# Designing an antibody Fv against a sulfur carrier protein

The target is the bacterial molybdopterin synthase sulfur carrier subunit.

Target sequence: MNRTKILFFATLRHQAGVRSTEMDLPEGTTVHQLKQLLIERFPGLDWQVMDHCLASVNQEYCDDETPIPTGAEVAFFPPVSGGSPTIL

Starting Fv, numbered sequentially along each chain: VH: QVQLVQSGAEVRKPGASVKVSCKASGDISGFYALSWVRQAPGQGLEWMGGIMLGADFTNYAQAFQGRVTITANESTSTAYMELSSLRSEDTAIYYCARFNLQILASDYWGAGTLVTVSS VL: DIQMTQSPSTLSASIGDRVTITCRASEGVSDSLAWYQQKPGKAPKLLIYKASTLESGAPSRFSGSGSGTDFTLTISSLQPDDFATYYCQQGKSINETFGGGTKLEIK

Predicted complex (target, then binder):
């Protein structure tokens, strides 16, 4: 089991109801699989939003196929206005 | 086409603060962060921090943690970088740049704002 | 923060020369490496992104290669417009970092 810290930003905080959480993940869990687990655990999260989120693992940008290393911090940044930030 | 228009040159005394603005215009849609990068005279480029306003996320270089604050006003498409407790070493040109999150590079740059810190 | 080491810091070359500039990351950045050209009094200009993709409008004599930790910018036949300072930048980490720069001077 891999104790992982998960951070939510912007509207994801509202949807999840927390700014952060911790989960014990099976070894080899990918970012994609974590997104699926989070939808199950947090009923307010929307798969359409989560599927299009930008993710980082230990402050490095990553794709959905990225395996989550032991003790990692995973952050999720939601798409805004159709899946992209539209600010400066 | 994206244009980043920065505020004018500033002169400050040591210990003061300065706030530089960067207004974006043109085709400003897309998935990006706004980065602040400075360059002291005769020196290289130094990333200070960036903001993903739609994601409510700001991050700072370790060297500037505690002295720099990056904010934005979405209604005016303007971002701000404030640097406090100024020293003479902070004399530099301060750039804003659009960091394109699809290519992971800064594809548009402002013209820079000269900040001079002198007694 | 990921440290980016550029070499050489200064390079003297003649028009027509083939020039190489290197950039080394302190940890792997995959292909998330950009090159910028900066002329005196001007903002930097994106030249190459994703290690080897030439930005639109950049001259074809510029090429980039590498992945992981070791990267190279090559100018195949140096032209007068190419005398400038060149910077690499890793974009893999949210804390973007630049190399120290390579000033390319006329010999």

All structures and effects described here are computed predictions, not experimental measurements.

## Step 1

What happens with heavy-chain L53T and L104I plus light-chain S93D? L53 has no stable contact, L104 rests against target Y61, and S93 grazes target Q59, E60 and Y61.

Predicted binding is greatly reduced, so the starting Fv remains the working design. The variant cannot be placed reliably on the target, leaving no contacts to explain the loss.

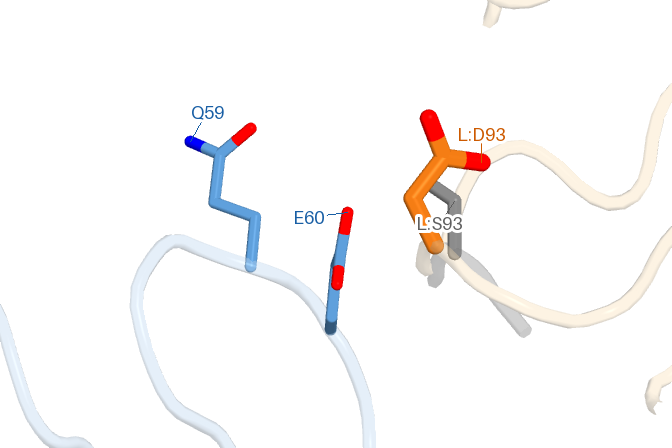
Light-chain S93D near target Q59 and E60, with the old side chain gray, the new one orange and target residues blue. These views use one predicted model apiece and draw its polar contacts as dashes; the discussion ignores those that don't recur across predictions.

## Step 2

Light-chain E27 sits near the like charge of target E60, while light-chain K92 lies against E60 and hydrogen-bonds to the backbone of target Y61. Do light-chain E27F and K92R help, together with heavy-chain L34G at a noncontacting position?

The modelled interaction gets weaker. In a shifted pose, R92 forms a salt bridge with target E60 but loses the side-chain bond to Y61, and neither F27 nor G34 finds a partner. That trade may be poor, or glycine may loosen the first heavy-chain loop.

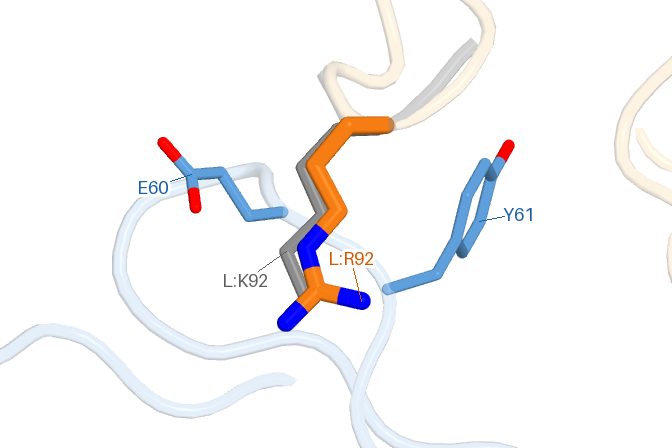
Light-chain K92R beside target E60 and Y61.

## Step 3

Heavy-chain D56 forms a salt bridge with target R13. What follows from D56G, paired with heavy-chain L34I away from the contacts?

Predicted binding is essentially unchanged, and neither mutation is kept. The bridge disappears, but the Fv shifts: heavy-chain G30 bonds to the backbone of target V80, and heavy-chain F31 meets target C53 and P79. These gains may offset the loss.

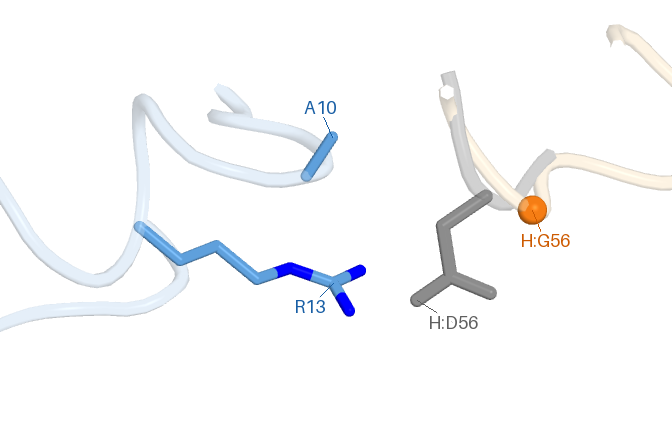
Heavy-chain D56G with target A10 and R13.

## Step 4

How do heavy-chain F31G, F99W and L104V fare? F31 has no lasting contact, F99 brushes target Y61, and L104 packs against that same tyrosine.

This variant is predicted to bind far worse, with no dependable pose to show why. As in step 1, position 104 receives a side chain that branches close to the backbone, which might fit poorly, but neither step isolates it.

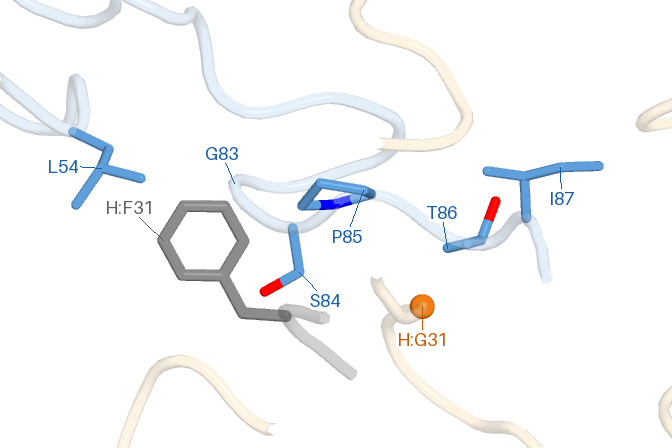
Heavy-chain F31G laid onto the earlier design's pose, with target L54 and G83 through I87.

## Step 5

Heavy-chain M52 touches target Y61 and F77, and light-chain I94 touches target Q59 and Y61, with a backbone hydrogen bond to Q59. What do M52F and I94F do, alongside L34D at the noncontacting heavy-chain position?

Predicted binding is improved, and all three mutations enter the working design. The pose shifts, and F94 keeps the old contacts while also reaching target S56 and F77. F52 rests on target F77, and D34 stays out of contact. Broad, flat rings probably suit this aromatic surface, though the credit cannot be divided.

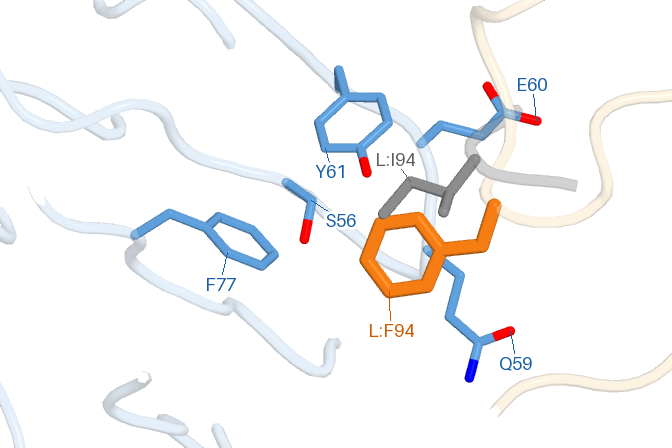
Light-chain I94F among target S56, Q59, E60, Y61 and F77.

## Step 6

Heavy-chain A55 sits against target F9, and light-chain K92 bonds to the backbone of target Y61. What is the effect of A55W with K92R?

The modelled interaction gets much weaker. W55 leaves target F9 for A10, L54, F77, P78 and V80, while R92 again swaps a side-chain hydrogen bond for the salt bridge to target E60. Wider contact need not mean better fit: tryptophan may strain its loop, and arginine may add to the cost.

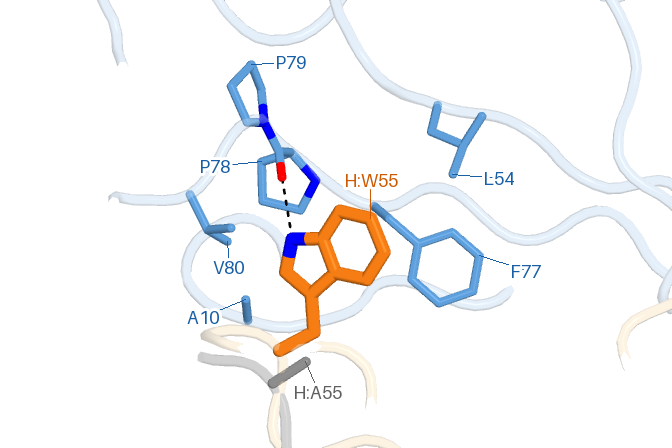
Heavy-chain A55W, with the old binder laid onto the new pose, near target A10, L54, F77, P78 and V80.

## Step 7

Heavy-chain F52 leans on target F77, and heavy-chain F57 on target F9. How does the interface respond to F52Y and F57I?

Predicted binding is sharply reduced. Both residues keep their partners, and Y52 even adds a hydrogen bond to target Y61, so the contacts do not explain the drop. Burying a hydroxyl may cost more than the bond returns, or isoleucine may cover F9 less well.

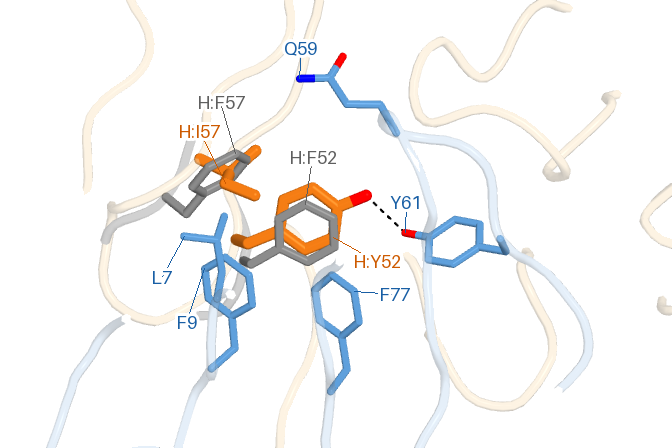
Heavy-chain F52Y and F57I with target L7, F9, Q59, Y61 and F77.

## Step 8

Light-chain F94 spans target S56, Q59, Y61 and F77, while heavy-chain G54 only skims target A10 and R13. What comes of F94Y with G54A?

The pair is predicted to bind worse. The Fv moves, Y94 hydrogen-bonds to target S56 but loses F77, and A54 holds no contact. Satisfying the hydroxyl may draw the ring away from its hydrophobic neighbor.

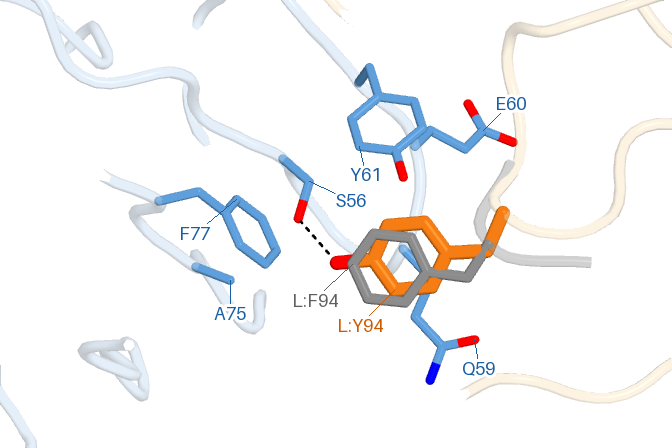
Light-chain F94Y among target S56, Q59, Y61, A75 and F77.

## Step 9

What about heavy-chain F52M and Q102I with light-chain F94V? F52 and F94 both reach target F77, and Q102 lies against target V80.

The modelled interaction gets far weaker. In a shifted pose, M52 touches target L54, Y61 and F77, but I102 loses target V80, and V94 loses target S56 and F77. Valine seems too short to replace the ring, although the other mutations may contribute.

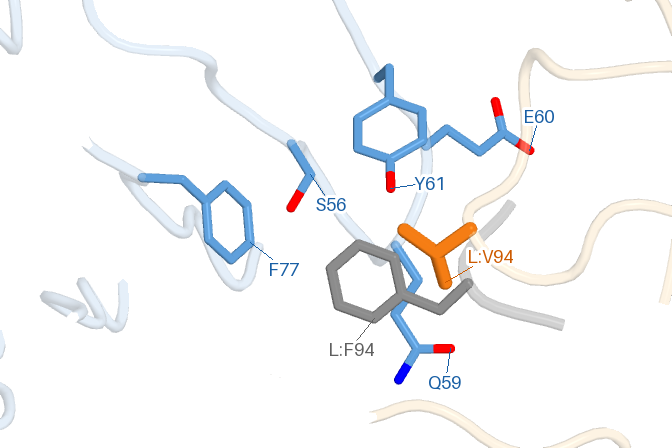
Light-chain F94V with target S56, Q59, E60, Y61 and F77.

## Step 10

Heavy-chain F57 covers target F9, and light-chain F94 still spans target S56, Q59, Y61 and F77. Where do F57N and F94L lead?

Predicted binding is greatly reduced. N57 stays on target F9, while L94 keeps only target Q59 and Y61. Leucine apparently lacks the ring's reach, and a polar amide is probably a poor partner for F9.

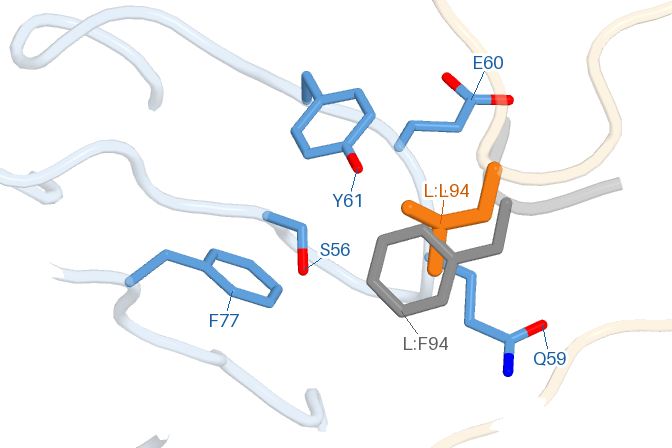
Light-chain F94L beside target S56, Q59, E60, Y61 and F77.

## Step 11

Neither heavy-chain Y32 nor light-chain E55 steadily touches the target. What if Y32F and E55Q accompany light-chain F94V, which replaces the ring reaching target S56 and F77?

This combination is predicted to bind much worse. The pose shifts, F32 merely grazes target V80, and Q55 makes no contact. V94 again gives up target S56 and F77, and the same loss in different company suggests that the ring matters.

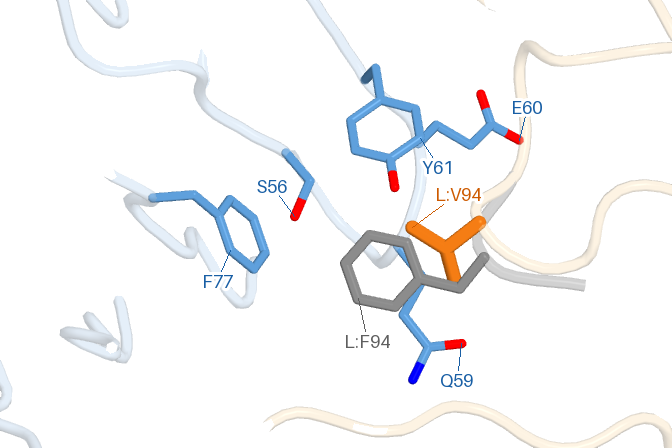
Light-chain F94V near target S56, Q59, E60, Y61 and F77.

## Step 12

Heavy-chain G54 lightly touches target A10 and R13, and heavy-chain N59 brushes target Q59. What do G54D and N59Y bring?

The modelled interaction gets stronger, and both mutations join the working design. D54 packs against target A10 and hydrogen-bonds to its backbone, whereas Y59 has no stable partner. A carboxylate is a good acceptor for a backbone NH, making D54 the likelier contributor, though Y59 could act indirectly.

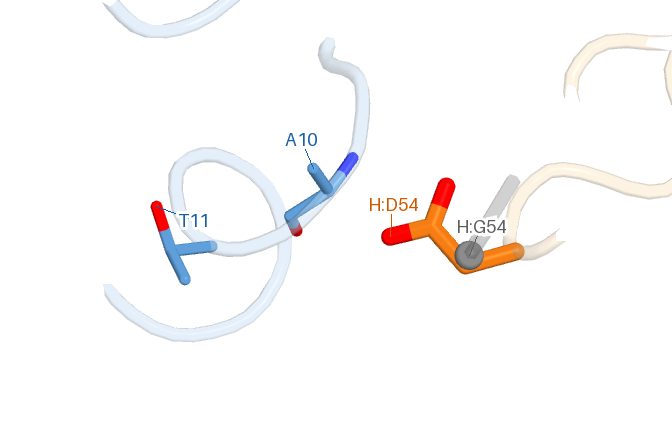
Heavy-chain G54D next to target A10 and T11.

## Step 13

Heavy-chain F31 now nestles against target F9, A10 and F77, and light-chain F94 covers target S56, Q59, Y61 and F77. How do F31H and F94N change things?

Predicted binding is severely reduced, and no trustworthy pose emerges. There are no new contacts to read, but making both positions more polar plausibly removes important hydrophobic packing.

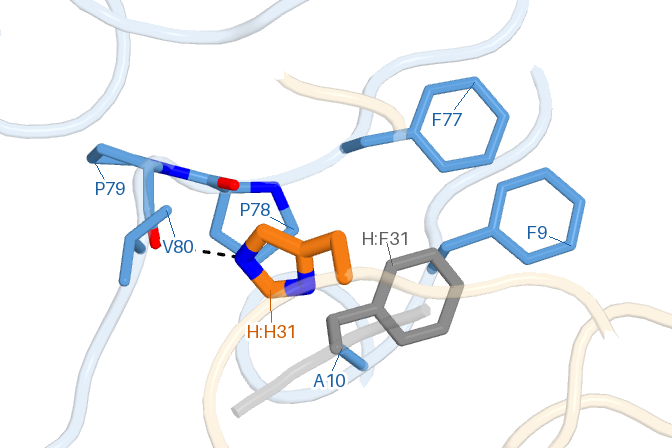
Heavy-chain F31H with target F9, A10 and F77 through V80.

## Step 14

Heavy-chain G30 has no steady partner, and heavy-chain L104 rests on target Y61. What happens with G30D and L104R?

The variant is predicted to bind better and becomes the working design. D30 packs against target V80 and S81, hydrogen-bonding to the serine's backbone and side chain. R104 stays on target Y61, where heavy-chain F99 now packs too. Aspartate probably anchors this target loop, while arginine's long side chain can still lie along a ring; either or both could supply the gain.

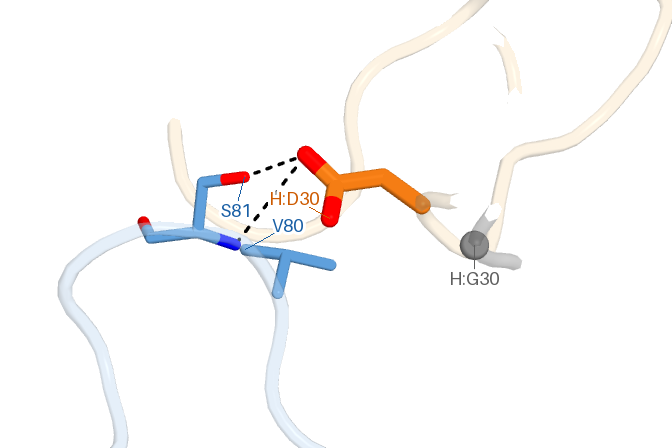
Heavy-chain G30D beside target V80 and S81.

## Step 15

Heavy-chain F31 contacts target F9, A10, F77 and P78, heavy-chain D54 bonds to target A10, and light-chain G91 skims target Y61. What results from F31W, D54P and G91D?

The modelled interaction gets much weaker. W31 gains target V80 but loses F9 and F77, P54 makes no contact, and D91 only grazes target Y61. Heavy-chain D30 also loses its packing against target S81, as does heavy-chain F52 against target F9. Tryptophan may be too bulky here, and proline's side chain cannot replace the aspartate's hydrogen bond.

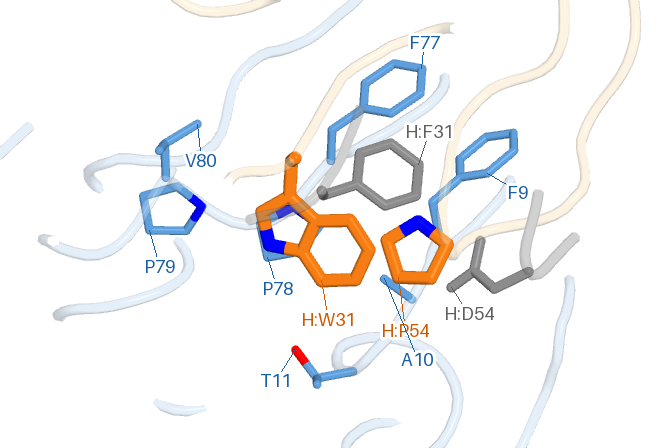
Heavy-chain F31W and D54P with target F9, A10, T11 and F77 through V80.

## What this target wants from a binder

The best design comes from step 14 and is predicted to bind far better than the start. It carries heavy-chain G30D, L34D, M52F, G54D, N59Y and L104R, plus light-chain I94F.

Final Fv: VH: QVQLVQSGAEVRKPGASVKVSCKASGDISDFYADSWVRQAPGQGLEWMGGIFLDADFTYYAQAFQGRVTITANESTSTAYMELSSLRSEDTAIYYCARFNLQIRASDYWGAGTLVTVSS VL: DIQMTQSPSTLSASIGDRVTITCRASEGVSDSLAWYQQKPGKAPKLLIYKASTLESGAPSRFSGSGSGTDFTLTISSLQPDDFATYYCQQGKSFNETFGGGTKLEIK

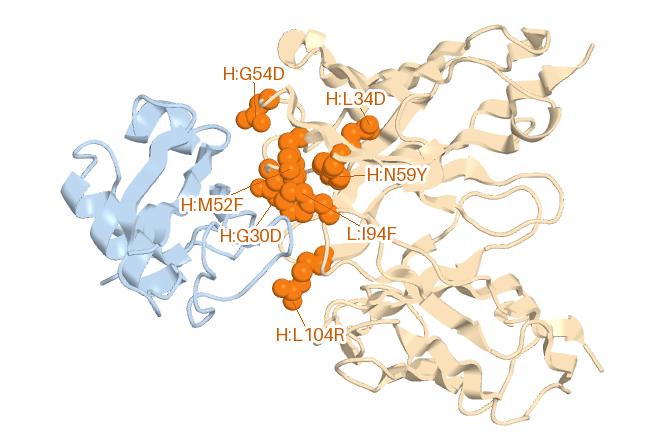
The whole final complex, with the target pale blue, the binder pale orange and side chains that differ from the start as orange spheres.

Because every mutation comes with others, preferences at single positions are inferences. The predictions favor phenylalanines against the target's aromatic surface: heavy-chain F31 and F52 on target F9 and F77, heavy-chain F57 on target F9, and light-chain F94 across target S56, Q59 and Y61. Small heavy-chain A55 also fits against target F9. Heavy-chain F99, L101 and R104 surround target Y61, while light-chain K92 and F94 bond to the target backbone at Y61 and Q59.

At the target's loops, the predictions favor short hydrogen-bond acceptors: heavy-chain D54 for target A10 and heavy-chain D30 for target S81. Salt bridges to target R13 or E60 show no clear benefit.

The predictions disfavor designs that swap the interface phenylalanines for aliphatic or more polar residues, even tyrosine. They also disfavor those with tryptophan at heavy-chain 31 or 55, proline at heavy-chain 54, isoleucine or valine at heavy-chain 104, or arginine at light-chain 92.